# Side-chain replacements in a nanobody against a DUF4031 protein

The starting design was a 119-residue nanobody modelled against a DUF4031 domain-containing protein from Actinomycetota, with all three of its binding loops (CDRs) touching the target. Every structure and binding outcome described here was computed, and none was measured.

Target sequence: MLLIDRPIFHRDGRRFAHLISDLSLDELHDGARRLGLDRSFHRDHYDIPEEYVGEVLAAGVHQVDPREIVHALRRAGLRASRLQR

Starting nanobody: EVQLVESGGGVVQPGGSLRLSCAASGSTFIFNAMYWYRQAAGIERELIATIYDDGNAVYVDSVKGRFTISRDNSENTMYLQMNSLRAEDTGLYYCAAFYLDDDDDDDYWGQGTLVTVSS

In silico complex, binder last:
């Protein structure tokens, strides 16, 4: 399923949320295409500008706490565990 | 090193109020999220309130309308205003915080402050 956190992450004076899949990068990219996202991908997530978060939520993407984003990526094997470092 | 220190716990009668504080030190950044947990004897630690750096707050049903979480980013401090306290609110109250940069994520925990609600 697609998951999004909150636009509480700051870069260059702008706010972003993270869009991920709890299953695969294929699911994530397919979802991003349906949402019209094509240039914000980094590593295992899309950066969603604050002004677009409302549209993502309206499309039925599930909003979660930012700690759940990290946990979901690790459970899916899309992000390395801290213990493996 | 980042440290979280809770304060404001104590003994209060049912229907009373307390205000808890969680002061962060050693941090040059604003946490993305901060949390209050509580742990009653014989029960697993329970998340009760969350506040994000934009000021949005989320509560579990058992405390909605009675507890208010807030934060002051200029003092790097979080608060929990607890009103209409009940015996079942008795427990050890912990603050926690989360910070993520592109490279890594970190969870921080305080030591806890004891709240006792008894007549």
């Amino acid at each position: 399923m697609l998951l999004i956190d909150r636009p509480i992450f700051h870069r260059d004076g702008r706010r972003f949320a993270h869009l991920i899949s709890d299953l695969s990068l294929d699911e994530l990219h397919d979802g991003a295409r349906r949402l019209g996202l094509d240039r914000s991908f980094h590593r295992d997530h899309y950066d969603i500008p604050e002004e677009y978060v409302g549209e993502v939520l309206a499309a039925g993407v599930h909003q979660v706490d930012p700690r759940e984003i990290v946990h979901a990526l690790r459970r899916a094997g899309l992000r390395a565990s801290r213990l493996q470092r | 090193e980042v440290q979280l220190v809770e304060s404001g716990g104590g003994v209060v009668q049912p229907g009373g109020s307390l205000r808890l504080s969680c002061a962060a030190s050693g941090s040059t950044f604003i946490f993305n999220a901060m949390y209050w947990y509580r742990q009653a004897a014989g029960i697993e630690r329970e998340l009760i309130a969350t506040i994000y750096d934009d000021g949005n707050a989320v509560y579990v049903d058992s405390v909605k309308g009675r507890f208010t979480i807030s934060r002051d980013n200029s003092e790097n401090t979080m608060y929990l205003q607890m009103n209409s306290l009940r015996a079942e609110d008795t427990g050890l109250y912990y603050c926690a915080a989360f910070y993520l940069d592109d490279d890594d994520d970190d969870d921080y925990w305080g030591q806890g402050t004891l709240v006792t609600v008894s007549s």

Residues are numbered sequentially along each chain, not by an antibody convention. The nanobody's Tyr35, Tyr37, Tyr52 and Phe98 gathered around target Asp65, Pro66 and Arg67, where a loop enters a helix. Its Asn32 and Leu100 lay against Phe9 on a target strand, while a run of CDR3 aspartates formed salt bridges with target Arg67, Arg74 and Arg82. This design was the first baseline, meaning the best design so far, from which each variant was made and against which it was judged.

## Y35L

The CDR1 replacement Y35L was predicted to impair binding severely. Tyr35 had hydrogen-bonded to target Asp65 and rested against both Asp65 and Arg67. Leucine is shorter and has no hydroxyl, so it probably suited this charged patch poorly, although the variant could not be placed reliably enough to show its contacts.

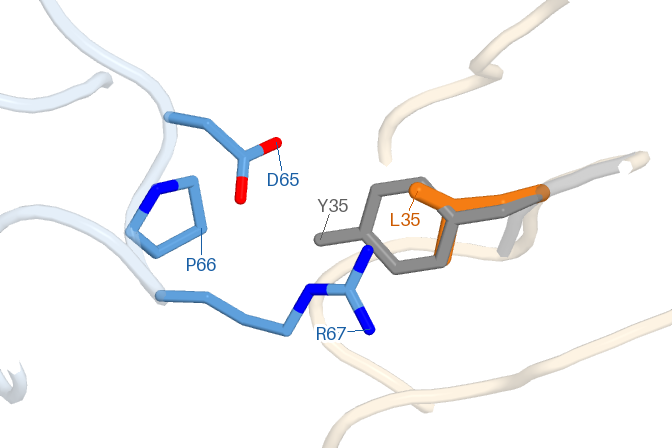
Y35L laid onto the baseline pose, with the old side chain in gray, the new one in orange and target Asp65, Pro66 and Arg67 in blue. Only one of the repeated predictions is pictured each time, with dashes for its possible hydrogen bonds; some don't hold up in repeat predictions, and the text doesn't count them.

## Y52G and F98W

With Y52G in CDR2 and F98W in CDR3, predicted binding was far weaker. Tyr52 had covered target Arg6, Ile8 and Pro66 and hydrogen-bonded to Asp65, while Phe98 had met the target helix at Pro66, Arg67 and Val70. Glycine removes a side chain and tryptophan demands more room, but with no dependable model of the complex, the blame could not be divided.

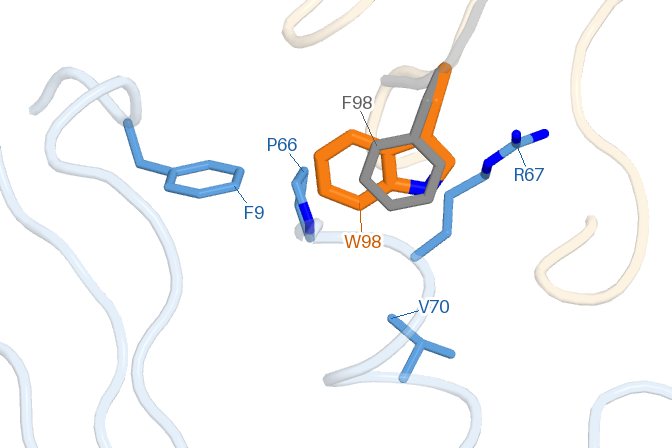
F98W superimposed on the baseline pose beside target Phe9, Pro66, Arg67 and Val70.

## Y52N

Predicted affinity decreased sharply with Y52N, and the nanobody's position became uncertain. Asparagine can form hydrogen bonds, but it was probably too small to reach target Asp65 while also covering Ile8 and Pro66, as tyrosine had done.

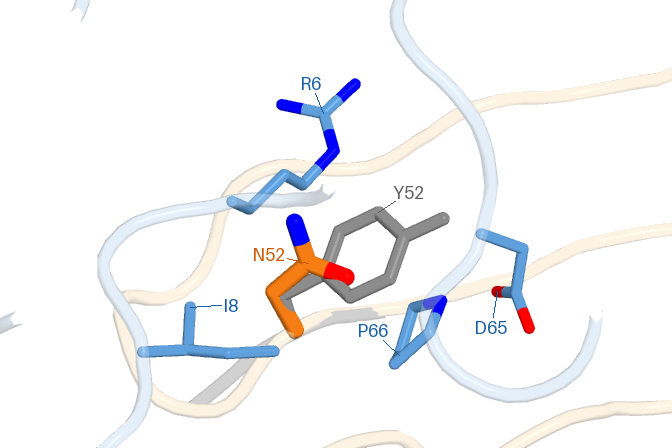
Y52N overlaid on the baseline pose near target Arg6, Ile8, Asp65 and Pro66.

## Y35H and Y52D

The pair Y35H and Y52D was far inferior by the score. It removed both tyrosines that had hydrogen-bonded to target Asp65, and no convincing complex emerged. Histidine has less reach, and aspartate might repel Asp65, though neither effect was tested separately.

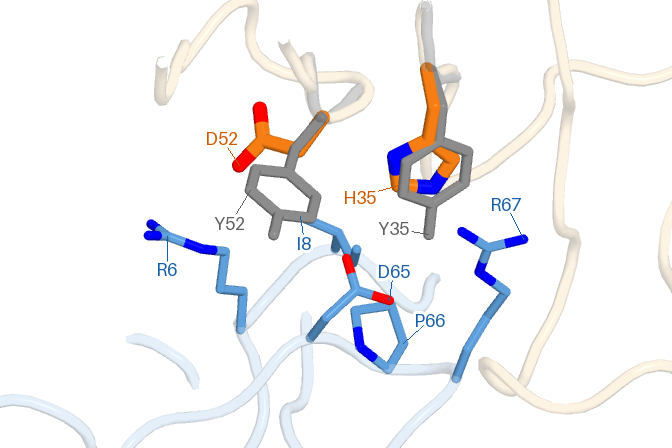
Y35H and Y52D laid onto the baseline pose with target Arg6, Ile8, Asp65, Pro66 and Arg67.

## D53S

D53S, in CDR2, was predicted to improve binding and was carried into the baseline. Asp53 had hydrogen-bonded to target His10, whereas serine only grazed Ile8. The nanobody's Asn32 also lost its hydrogen bond to the target backbone at Ile8, so the changes here did not explain the gain.

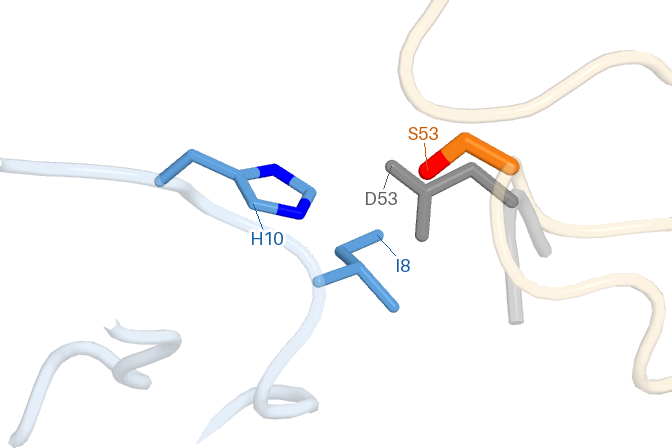
D53S beside target Ile8 and His10.

## N32K and Y35R

Together, N32K and Y35R in CDR1 were predicted to diminish binding greatly. In the new baseline, Asn32 touched target Phe9, and Tyr35 hydrogen-bonded to both Asp65 and Arg67 of the target. The variant had no trustworthy placement. Added positive charge may have been unwelcome on this arginine-rich surface, but losing the tyrosine could have sufficed.

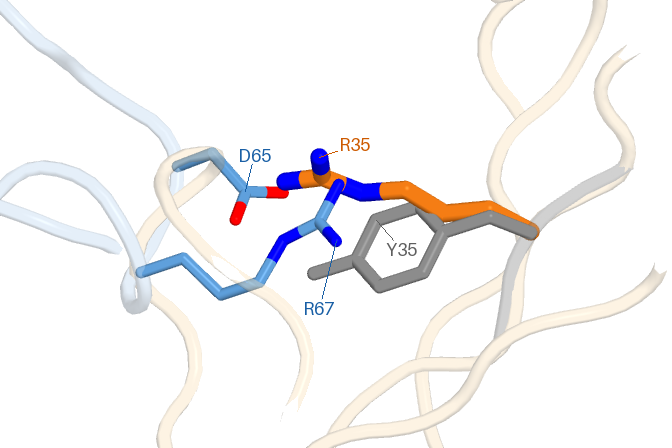
Y35R superimposed on the baseline pose next to target Asp65 and Arg67.

## Y35Q and D104S

Combining Y35Q with the CDR3 replacement D104S made predicted binding much weaker. Tyr35 had engaged target Asp65 and Arg67, and Asp104 in this baseline had paired with target Arg85. The new contacts were uncertain, but glutamine's flexible amide may have been a poor substitute for a hydroxyl held on a rigid ring.

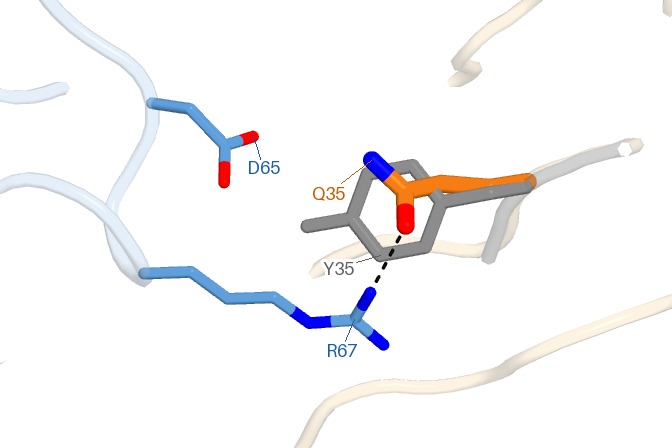
Y35Q with target Asp65 and Arg67.

## Y35T

Y35T alone caused a large decrease in predicted affinity and left the binding geometry unresolved. Threonine retains a hydroxyl but holds it close to the backbone. Tyrosine's length and flat surface therefore seemed to matter for engaging target Asp65 and Arg67.

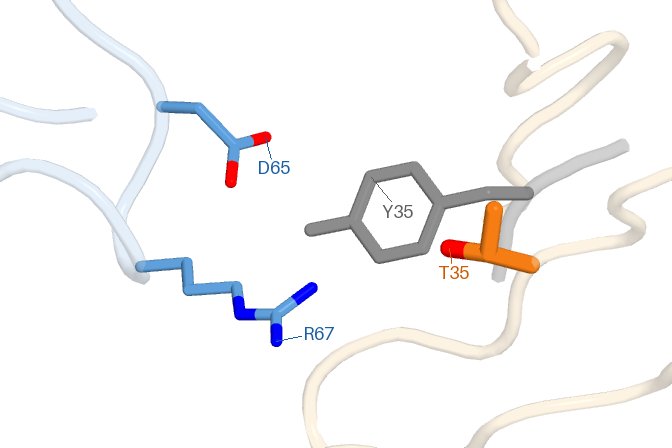
Y35T near target Asp65 and Arg67.

## Y35R and F98W

The variant carrying Y35R and F98W was predicted to impair binding heavily. Both original rings had leaned on target Arg67, with Tyr35 also meeting Asp65 and Phe98 meeting Pro66. No reliable arrangement was found. Because other replacements of Tyr35 had done similar damage alone, this result said little about tryptophan at position 98.

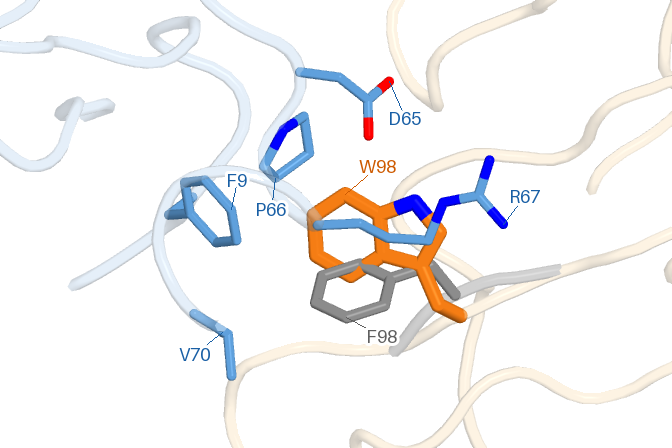
F98W overlaid on the baseline pose among target Phe9, Asp65, Pro66, Arg67 and Val70.

## N56Y and D105I

N56Y in CDR2 and D105I in CDR3 left predicted binding about the same, and neither was kept. Tyr56 lay against target Arg6, which asparagine had only brushed, and the nanobody's Asp54 gained a salt bridge to that arginine. Ile105 retained contact with target Val70 and made a backbone hydrogen bond to Arg82, but gave up the salt bridge to Arg74. Gains and losses may have cancelled.

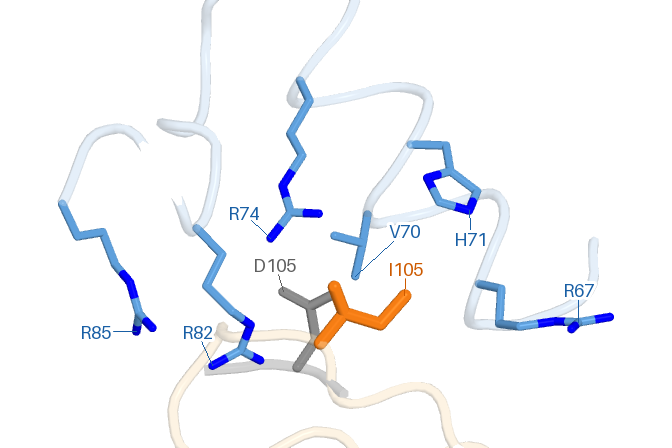
D105I amid target Arg67, Val70, His71, Arg74, Arg82 and Arg85.

## F98Y and D104A

F98Y with D104A was inferior by the score. Tyr98 touched target Pro66 and Arg67 just as phenylalanine had, while Ala104 lost the salt bridge to target Arg85. Either an unpartnered hydroxyl or the missing charge could have been responsible. New contacts elsewhere, including a hydrogen bond from nanobody Asp103 to target His42, evidently did not compensate.

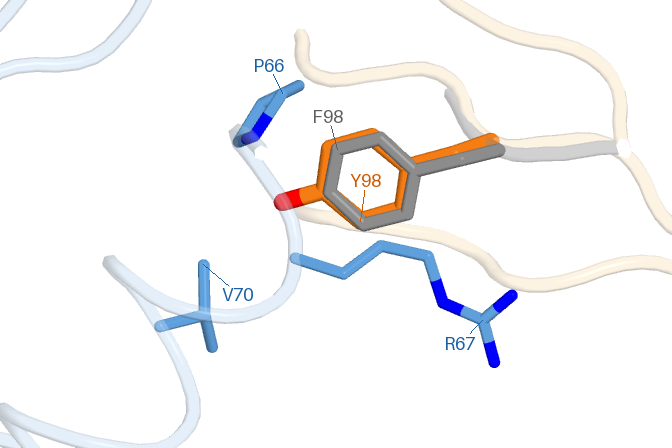
F98Y against target Pro66, Arg67 and Val70.

## D104E

Predicted affinity was essentially unchanged by D104E, so the baseline stood. Glutamate preserved the negative charge but lost the salt bridge to target Arg85 and found no lasting partner. That particular bridge thus appeared dispensable, although the charge might still have been useful.

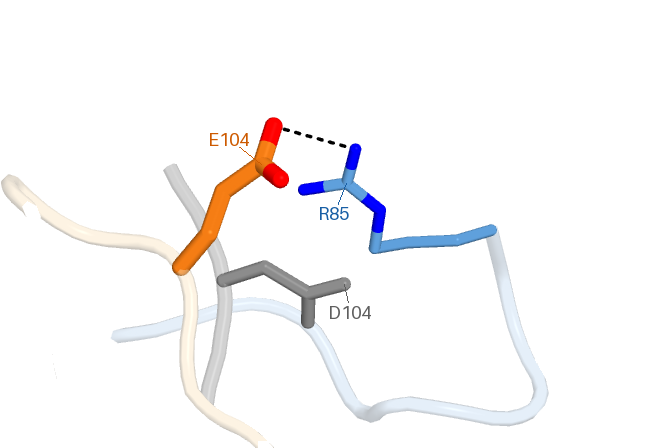
D104E alongside target Arg85.

## N56V and D106E

N56V and D106E were together predicted to boost binding, and both entered the baseline. Val56 settled against target Arg6, nanobody Asp54 formed a salt bridge to the same residue, and Tyr52 added packing against target Asp65. In CDR3, the longer Glu106 reached target Arg85 as well as Arg82, aspartate's former partner. Either replacement, or both, could have supplied the gain.

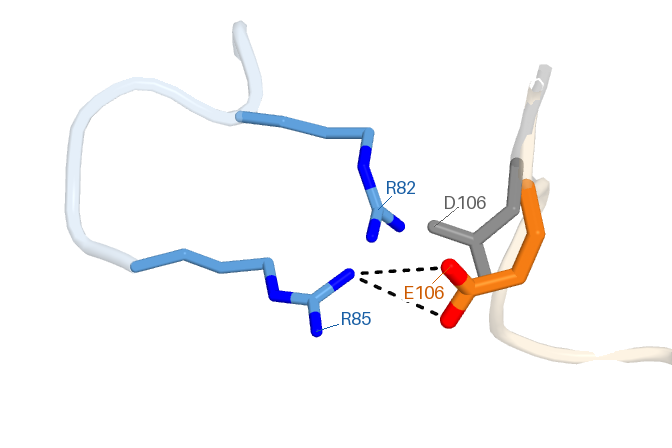
D106E with target Arg82 and Arg85.

## N32H and L100W

With N32H in CDR1 and L100W in CDR3, predicted binding was stronger, and this variant became the baseline. Leu100 had touched only Phe9 of the target, whereas tryptophan spread across Phe9, His18, Ile69, Val70 and Arg79. Its broad ring plausibly filled space between the target's strands and helix. His32 kept the contact with target Phe9 and added Ile8. Nearby, nanobody Asp103 and Asp105 engaged target Arg79, while Glu106 lost its bridge to target Arg82.

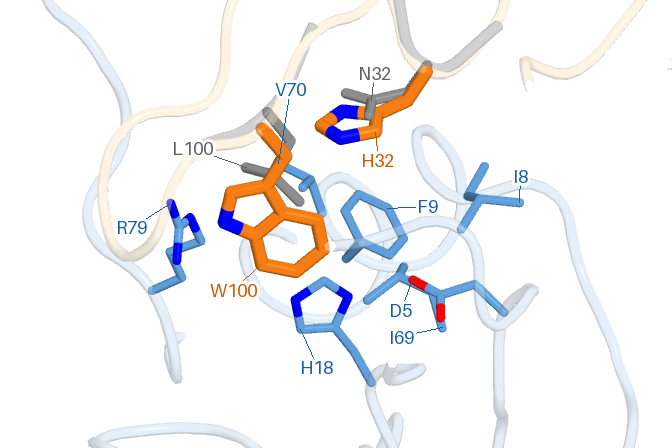
L100W and N32H among target Asp5, Ile8, Phe9, His18, Ile69, Val70 and Arg79.

## H32T and A33L

The adjacent CDR1 replacements H32T and A33L were predicted to diminish binding sharply. Thr32 touched target Phe9 and Pro66 instead of Ile8 and Phe9. Leu33 pressed against target Asp65 and Pro66, where alanine had scarcely reached Asp65. Meanwhile, the nanobody's Tyr35 lost its hydrogen bond and packing with Asp65, and its Tyr52 left Pro66. The leucine may have crowded out the tyrosines, although it was not tested alone.

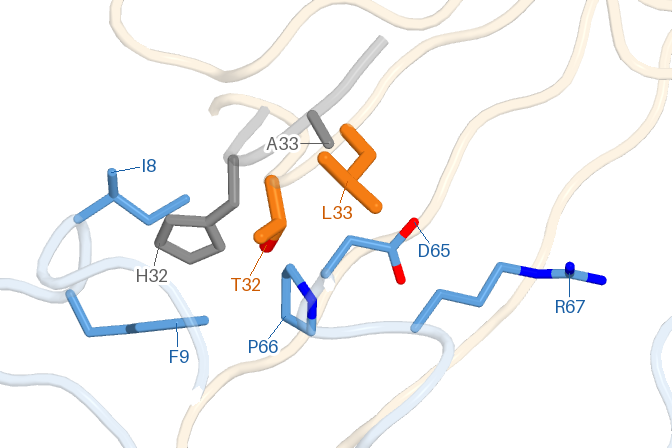
H32T and A33L beside target Ile8, Phe9, Asp65, Pro66 and Arg67.

## W100Y

W100Y was about level with the baseline by the score and was not retained. Tyrosine kept the contacts with target Phe9, His18, Ile69 and Val70, exchanged Arg79 for Pro66, and hydrogen-bonded to Asp5 and His18. Elsewhere, the CDR3 aspartates changed partners and nanobody Tyr52 lost touch with target Ile8. Either large aromatic side chain seemed able to serve this site.

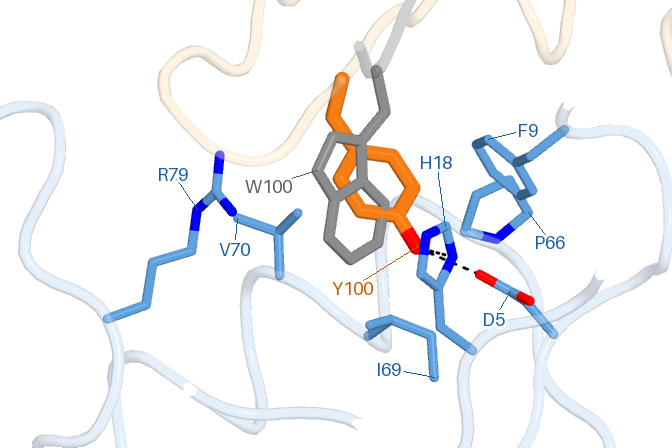
W100Y surrounded by target Asp5, Phe9, His18, Pro66, Ile69, Val70 and Arg79.

## H32N

The reversion H32N made no appreciable difference to predicted affinity, and the baseline kept histidine. Asparagine still met target Phe9 but no longer Ile8. Since Trp100 remained in place, this comparison pointed to L100W as the main source of the earlier joint gain.

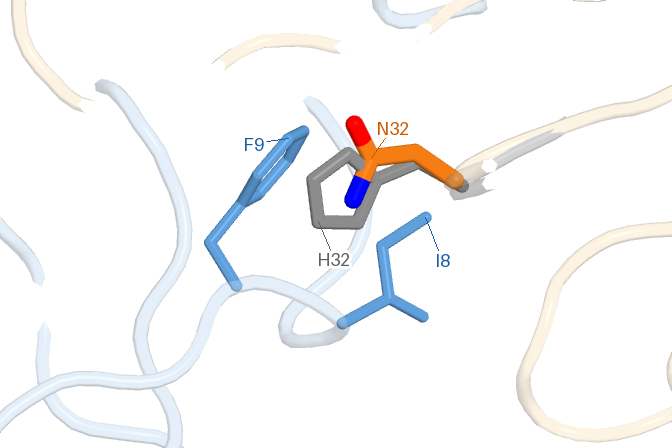
H32N next to target Ile8 and Phe9.

## The design with N32H, D53S, N56V, L100W and D106E

The best design overall carried N32H, D53S, N56V, L100W and D106E. Its predicted binding was far stronger than that of the starting nanobody, and its interface was modelled with moderate confidence.

Final nanobody: EVQLVESGGGVVQPGGSLRLSCAASGSTFIFHAMYWYRQAAGIERELIATIYSDGVAVYVDSVKGRFTISRDNSENTMYLQMNSLRAEDTGLYYCAAFYWDDDDDEDYWGQGTLVTVSS

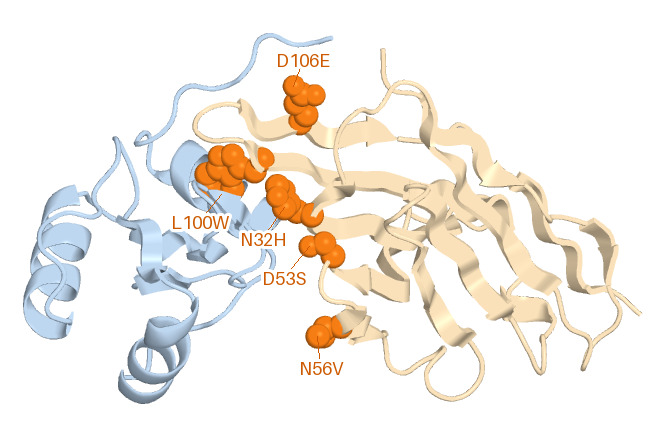
The whole final complex, with the target in pale blue, the nanobody in pale orange and side chains that differ from the start as orange spheres.

The predictions favored an aromatic core around target Asp65, Pro66 and Arg67. Nanobody Tyr35 and Tyr52 supplied both ring surface and hydrogen bonds there, and every variant that replaced either fared far worse. Framework Tyr37 and CDR3 Phe98 completed the cluster, though neither was varied alone. At nanobody position 100, the preference was for a large aromatic residue, tryptophan or tyrosine, spanning target Phe9, His18, Ile69 and Val70.

Around that core, the favored design met the target's arginines with acidic side chains: Asp54 with Arg6, Asp102 with Arg11, Asp103 with Arg43, Asp107 with Arg67, and Asp105 with Arg74, Arg79 and Arg82. Serine was preferred to aspartate at nanobody position 53, and Val56 and Glu106 were favored as a pair. Position 32 accepted histidine or asparagine, and position 104 either acidic residue.

The predictions argued most strongly against giving up the nanobody's Tyr35 or Tyr52 and, more tentatively, against bulk at position 33, where new contacts may come at the expense of those tyrosines.